An arginine juts from a helix at this site, offering a binder both a charged tip and a long stalk to pack against. It belongs to a nuclear transport factor 2 family protein from the TACK group, possibly a single domain of it. All structures and outcomes here were computed, and none was tested experimentally.

Target: MEQSIKSSSEPAMKYFDHWSKKEYQASAKYLAENLSFKGPIDTFNNSKDYLQAISRLAPIVVEVRKKKTFVDENDACFVYDLVTSTSAGTVPCAEWIHSEQGKVKSIQVFFDARPFAAMFAHK

Starting minibinder: SEELKDEIYDLREEAREAHERKFREGGKYVSNGIFSQALLLLAIAHELNENDEAKLEKIKGLAKRLVAAVEAGDEAEVNAIADEAVELIQ

This is the structural model for those sequences.
Amino acid sequence: MEQSIKSSSEPAMKYFDHWSKKEYQASAKYLAENLSFKGPIDTFNNSKDYLQAISRLAPIVVEVRKKKTFVDENDACFVYDLVTSTSAGTVPCAEWIHSEQGKVKSIQVFFDARPFAAMFAHK
Amino acid sequence: SEELKDEIYDLREEAREAHERKFREGGKYVSNGIFSQALLLLAIAHELNENDEAKLEKIKGLAKRLVAAVEAGDEAEVNAIADEAVELIQ
Repeated sequence: MEQSIKSSSEPAMKYFDHWSKKEYQASAKYLAENLSFKGPIDTFNNSKDYLQAISRLAPIVVEVRKKKTFVDENDACFVYDLVTSTSAGTVPCAEWIHSEQGKVKSIQVFFDARPFAAMFAHK
Repeated sequence: SEELKDEIYDLREEAREAHERKFREGGKYVSNGIFSQALLLLAIAHELNENDEAKLEKIKGLAKRLVAAVEAGDEAEVNAIADEAVELIQ
């Protein structure tokens, strides 16, 4: 009992800290190979494709501005602003991370995708 | 030029339409995550280089390749296109 809370949520905390600093290789060891990622734009069903996607976007990420973190036994929710150098600007995000057996097993991120949809519109 | 920018928009739309059609048809297609990532990177590259004709010509070439890769269900080529687009947003 006394060990479950620390070990259950630690992978999420470690993953998010590395990810927010653009340390993608270091973040990878906390992800289950069969990670489920869901976002408003993309879904991925393994950590390899997910890590490739987030590393490709690194050049337009100015800052991950942390605001608030909620943690319980197997779940963490990170509230933050994603500051970008694109016309989408600063994007408020909430990210729910679920861990199992010492690994991040699923990630779901919530944000308003409409600024990104405008990038696809013909002017 | 305005014409070049319009051509790129048209090609990006063509790629999206082809992907939706290939997904509906079943069979060999590029996974939604891989396609969505490549299209997003191309859109960002287009936006950031709107005043650079040489880079816009490169983006047009990538968009044409993306249409062809989607039609062929060629995920490796879509990933290569994504990597080249990243070079244009740095």

Initially, binder helix 2 lay against target A53, L57, I60 and F120, helix 4 covered that arginine, R56, and helix 1 met the target's C-terminal end. Substitutions refer to the binder, and each trial was compared with the parent, the best design up to then.

## Trial 1: position 47

Here E47->F lowered predicted binding. On helix 2, the glutamate had hydrogen-bonded to the side chain and backbone of target S87. Phenylalanine only packed against S87 and M119, and binder I44 lost target T86. The rigid ring may have fitted this loop edge poorly.

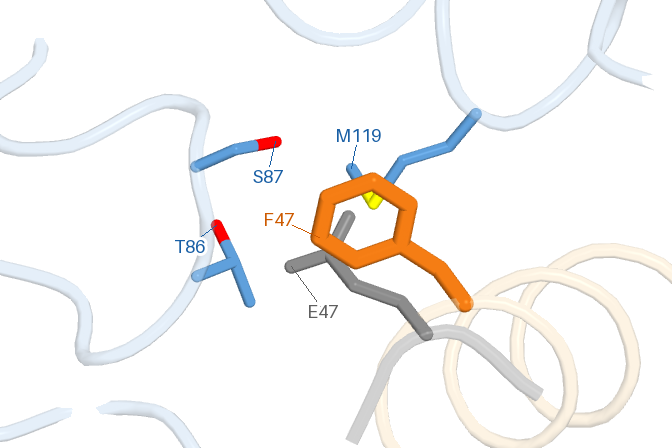
E47->F near target T86, S87 and M119, with the old side chain gray, the new one orange and target residues blue. Dashes in these pictures mark polar contacts in a single prediction; the description keeps to bonds found in a majority of the models.

## Trial 2: position 12

With R12->P in place, predicted binding rose, and this became the parent. The helix 1 arginine had hydrogen-bonded to the backbone of target M119, whereas proline only grazed F120. Binder Y9 picked up target F120, and binder L40 shifted from F120 to F116. Removing a charge beside this hydrophobic patch may have helped, though proline usually strains a helix.

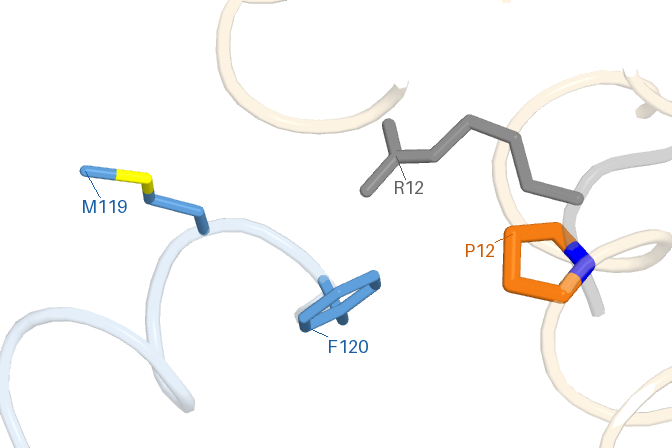
R12->P beside target M119 and F120.

## Trial 3: position 16

The R16->M binder was predicted to be comparable to the parent. This helix 1 arginine had only brushed target F120, and methionine made no lasting contact, so little seemed at stake.

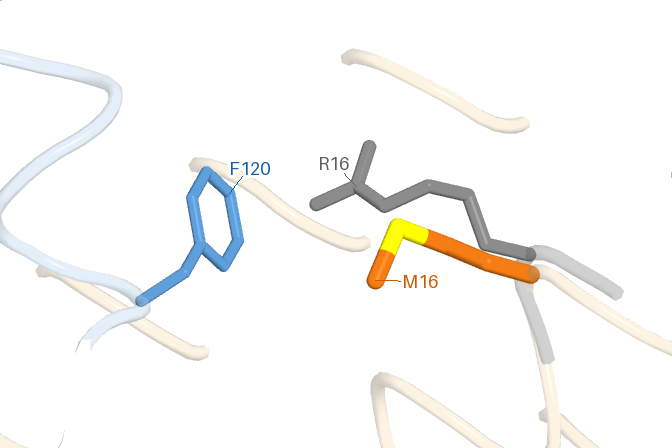
R16->M and target F120.

## Trial 4: position 86

Here V86->F kept predicted binding steady. On helix 4, the ring preserved valine's packing against target R56 and also reached P59. Elsewhere, binder N32 gained hydrogen bonds to target T43, while binder D10 lost its bond to target H122.

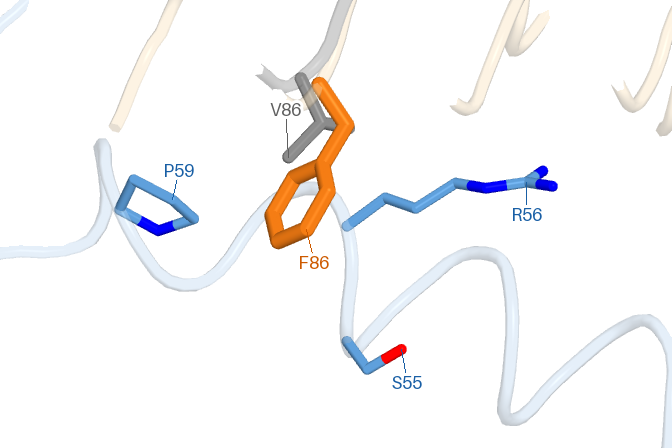
V86->F with target S55, R56 and P59.

## Trial 5: position 47

With E47->T in place, predicted binding stayed level. Threonine gave up the hydrogen bonds to target S87 and packed against M119. Those bonds therefore looked dispensable, and their loss alone was unlikely to explain the phenylalanine result.

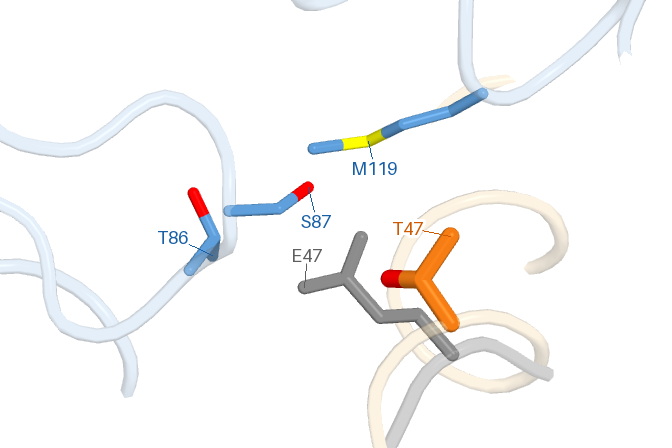
E47->T near target T86, S87 and M119.

## Trial 6: position 79

The N79->I binder was predicted to be weaker than the parent. On helix 4, asparagine had hydrogen-bonded to target R56 through both side chain and backbone. Isoleucine scarcely reached R56, and probably suited these charged surroundings poorly because it offered no polar group.

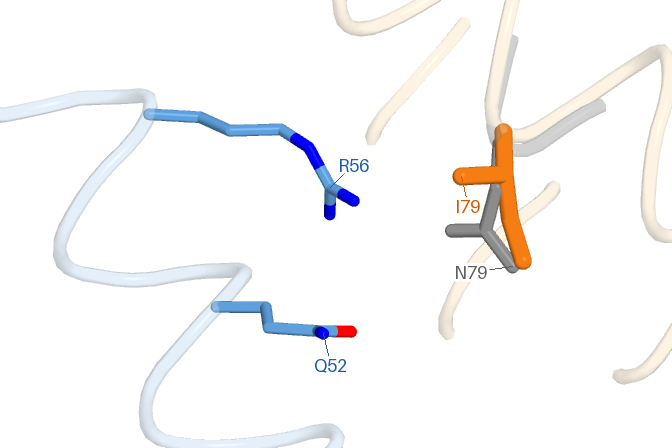
N79->I beside target Q52 and R56.

## Trial 7: positions 79 and 89

Here N79->Q/I89->V left predicted binding about the same. Glutamine retained hydrogen bonding to target R56 and extended it to Q52, consistent with a polar preference. Further along helix 4, valine packed on target P59, which isoleucine had only skimmed. Their separate effects were unresolved.

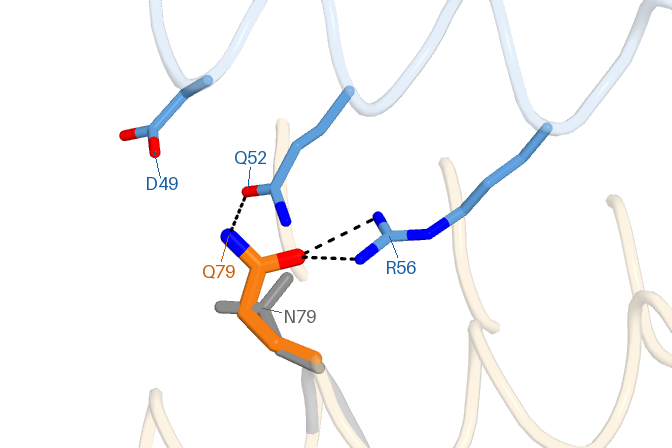
N79->Q with target D49, Q52 and R56.

## Trial 8: position 34

With I34->D in place, predicted binding fell. The helix 2 isoleucine had lightly touched target F44 and D49. Aspartate put a negative charge close to D49, making repulsion the likely cause, although binder D10 also lost its bond to target H122.

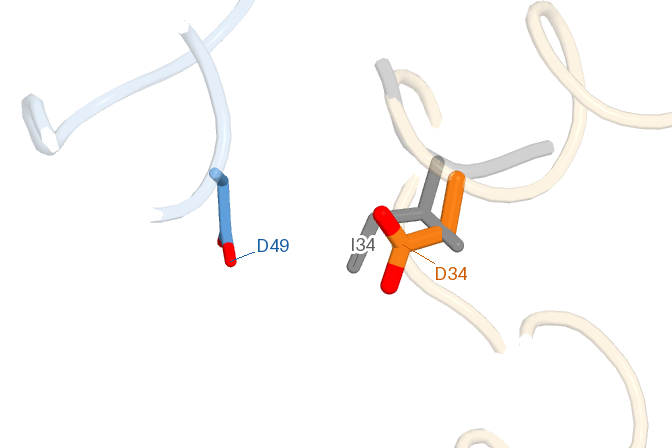
I34->D next to target D49.

## Trial 9: position 47

The E47->R binder came out comparable to the parent in predicted binding. Arginine left target S87 and hydrogen-bonded to the backbone of A118, M119 and A121. Meanwhile, binder L40 and I44 lost their packing on target L57 and I60, perhaps offsetting the new bonds.

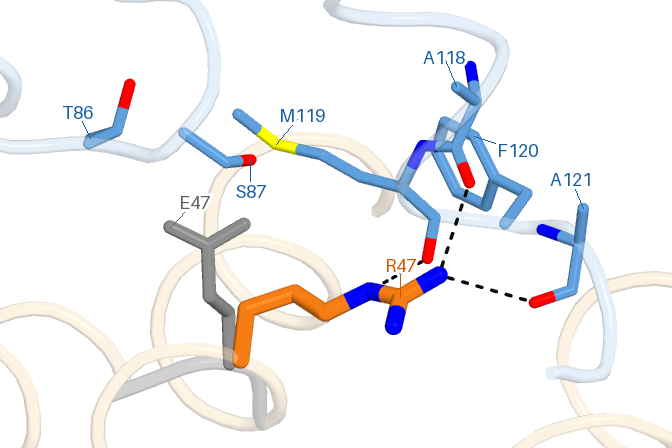
E47->R among target T86, S87 and A118 through A121.

## Trial 10: position 12

Here P12->M raised predicted binding and was carried forward. Methionine packed on target F120, which proline had hardly reached, and binder D6 gained packing and a hydrogen bond with target H122. A flexible, nonpolar side chain plausibly suited the aromatic ring, and methionine is also more at home in a helix.

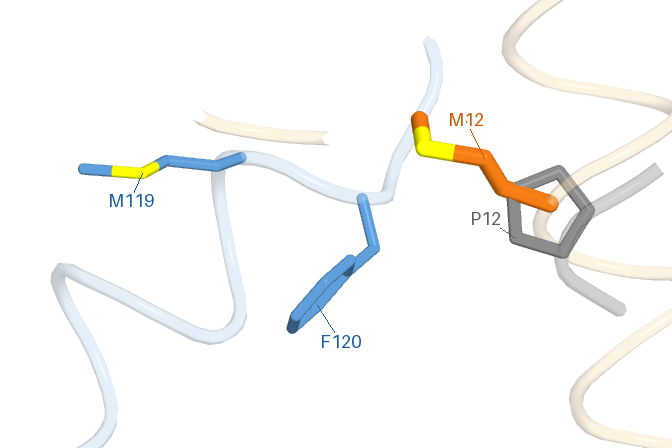
P12->M beside target M119 and F120.

## Trial 11: positions 6 and 32

With D6->H/N32->H in place, predicted binding held level. On helix 1, H6 still packed against target H122 but lacked aspartate's hydrogen bond. On helix 2, H32 bonded to the backbone of target I41, which asparagine had only brushed, while binder G33 lost its backbone bond to target T43. These changes may have cancelled.

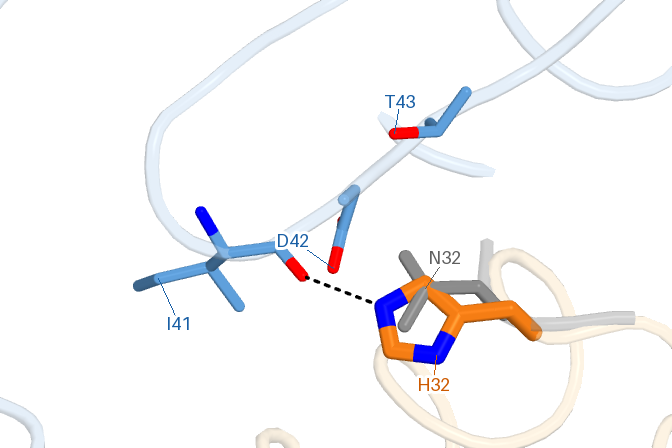
N32->H along target I41, D42 and T43.

## Trial 12: positions 37 and 47

The Q37->W/E47->Q binder was predicted to be weaker than the parent. Q47 preserved glutamate's contacts with target S87. On helix 2, Q37 had packed on target A53 and R56; tryptophan left R56 and spread across F44, A53, I54 and L57, while binder L40 lost L57. Crowding by the ring seemed plausible, but neither substitution was tested alone.

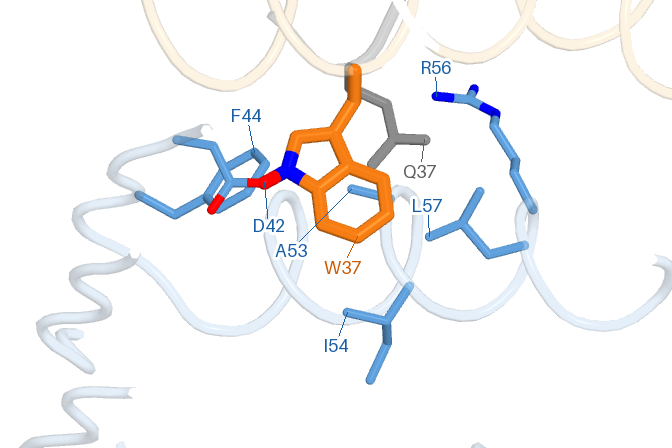
Q37->W among target D42, F44, A53, I54, R56 and L57.

## Trial 13: positions 37 and 48

Here Q37->N/L48->K raised predicted binding, and both entered the parent. The shorter amide still packed on target A53, and now hydrogen-bonded to its backbone and to R56. Further along helix 2, leucine had barely met target I60 and S85, whereas lysine bonded to the S85 backbone. Either substitution, or both, could have supplied the gain.

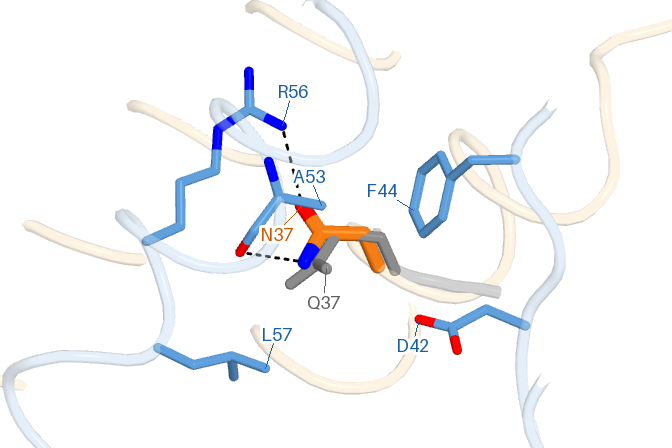
Q37->N among target D42, F44, A53, R56 and L57.

## Trial 14: position 37

With N37->A in place, predicted binding dropped. Alanine lost the hydrogen bonds to target A53 and R56 and only grazed D42 and A53. This suggested that the amide contributed, though it did not separate the previous trial's substitutions.

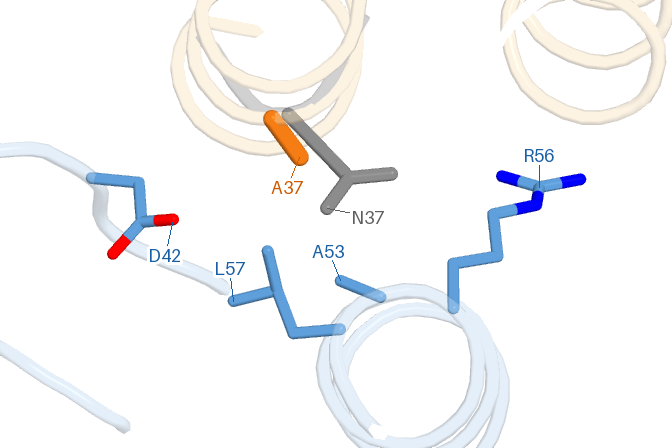
N37->A near target D42, A53, R56 and L57.

## Trial 15: positions 37 and 40

The N37->W/L40->A binder was predicted to be far weaker than the parent. Tryptophan exchanged the hydrogen bonds to target A53 and R56 for one to D42, and packed broadly. Alanine lost leucine's contact with target L57, and binder D10 and N32 lost bonds to target H122 and T43. Adding bulk while removing a central leucine may have unseated helix 2, though the blame could not be divided.

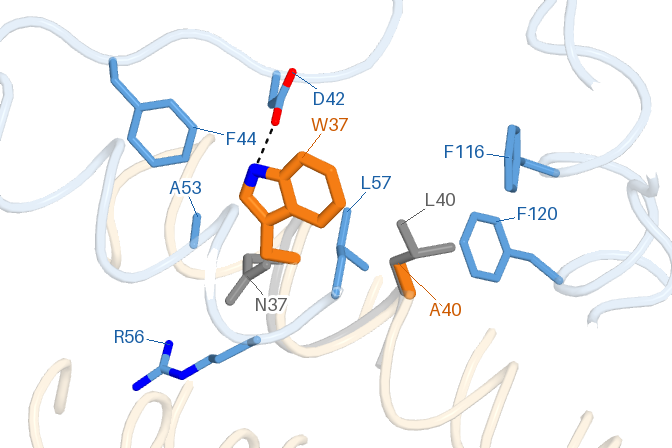
N37->W/L40->A with target D42, F44, A53, R56, L57, F116 and F120.

## Trial 16: position 79

Here N79->R kept predicted binding steady. Arginine abandoned target R56 for a salt bridge with D49 and a hydrogen bond to Q52. Alongside the isoleucine and glutamine variants, this suggested that the position needed a polar partner, but not necessarily R56.

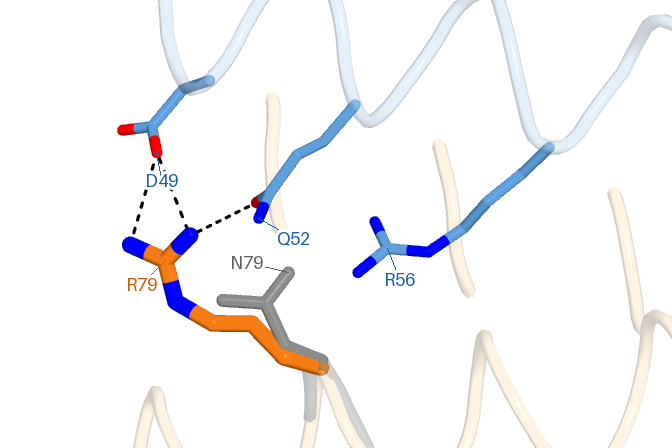
N79->R with target D49, Q52 and R56.

## Trial 17: positions 39 and 82

With L39->W/A82->E in place, predicted binding fell sharply. On helix 2, tryptophan packed on target F120 as leucine had, and on helix 4, glutamate added a salt bridge to alanine's packing on target R56. However, binder M12 lost F120, binder N37 lost its bond to R56, and binder A43 lost target M119. Either larger side chain may have displaced established contacts.

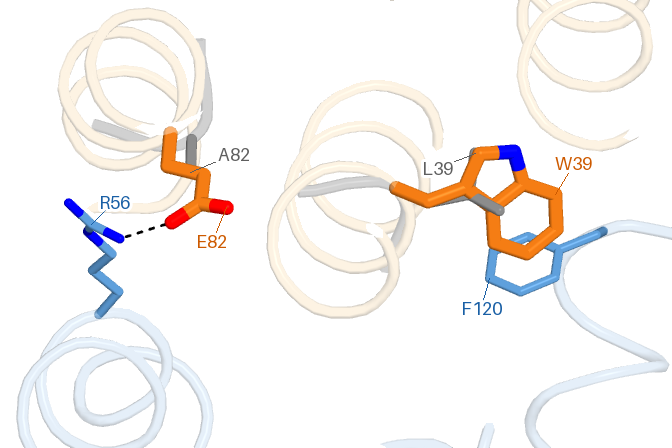
L39->W/A82->E with target R56 and F120.

## Trial 18: position 9

The Y9->K binder was predicted to be on a par with the parent. On helix 1, lysine kept tyrosine's packing against target A121 and H122 and added a hydrogen bond to the A121 backbone. That may have compensated for both this position and binder M12 losing target F120.

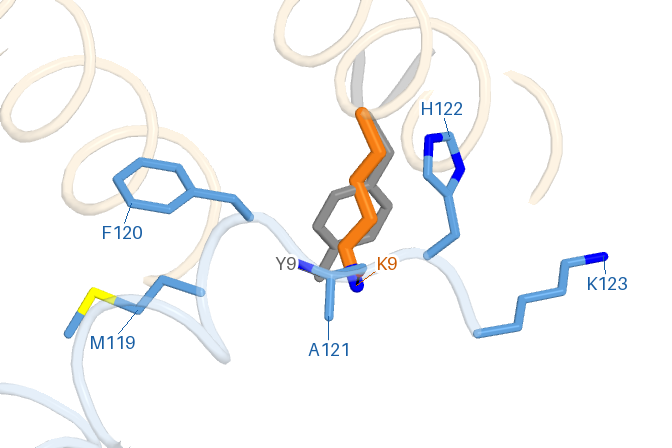
Y9->K beside target M119 through K123.

## The final design

The best design came from trial 13 and carried R12->M/Q37->N/L48->K. Its predicted binding was far better than that of the start, and its interface was modelled with confidence.

Final minibinder: SEELKDEIYDLMEEAREAHERKFREGGKYVSNGIFSNALLLLAIAHEKNENDEAKLEKIKGLAKRLVAAVEAGDEAEVNAIADEAVELIQ

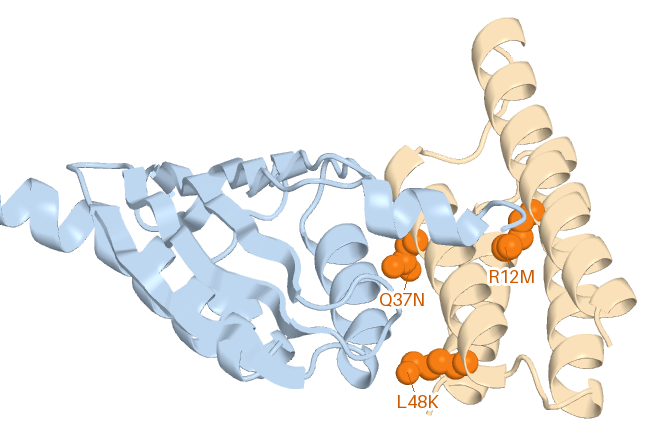
The final complex, with the target pale blue, the binder pale orange and side chains that differ from the start as orange spheres.

## What the target wants

The predictions favored a nonpolar core along binder helix 2, with L39, L40, L41, A43 and I44 covering target L57, I60, M119 and F120. Helix 1 did best with methionine at 12, against target F120.

Around target R56, they favored a compact amide at binder 37 and a polar residue at 79, accompanied by A82, V86 and a salt bridge from D83. Binder K48 reached the target S85 backbone, although its benefit was never isolated. Binder 47 tolerated glutamate, threonine or arginine, and positions 9, 16 and 86 also allowed some change.

The predictions argued against a negative charge at binder 34 facing target D49, phenylalanine at 47, isoleucine at 79 and alanine at 37. Every design with tryptophan at 37 or 39 also fared worse, always alongside another substitution. Extra packing or a new salt bridge did not pay off when established contacts were lost with it.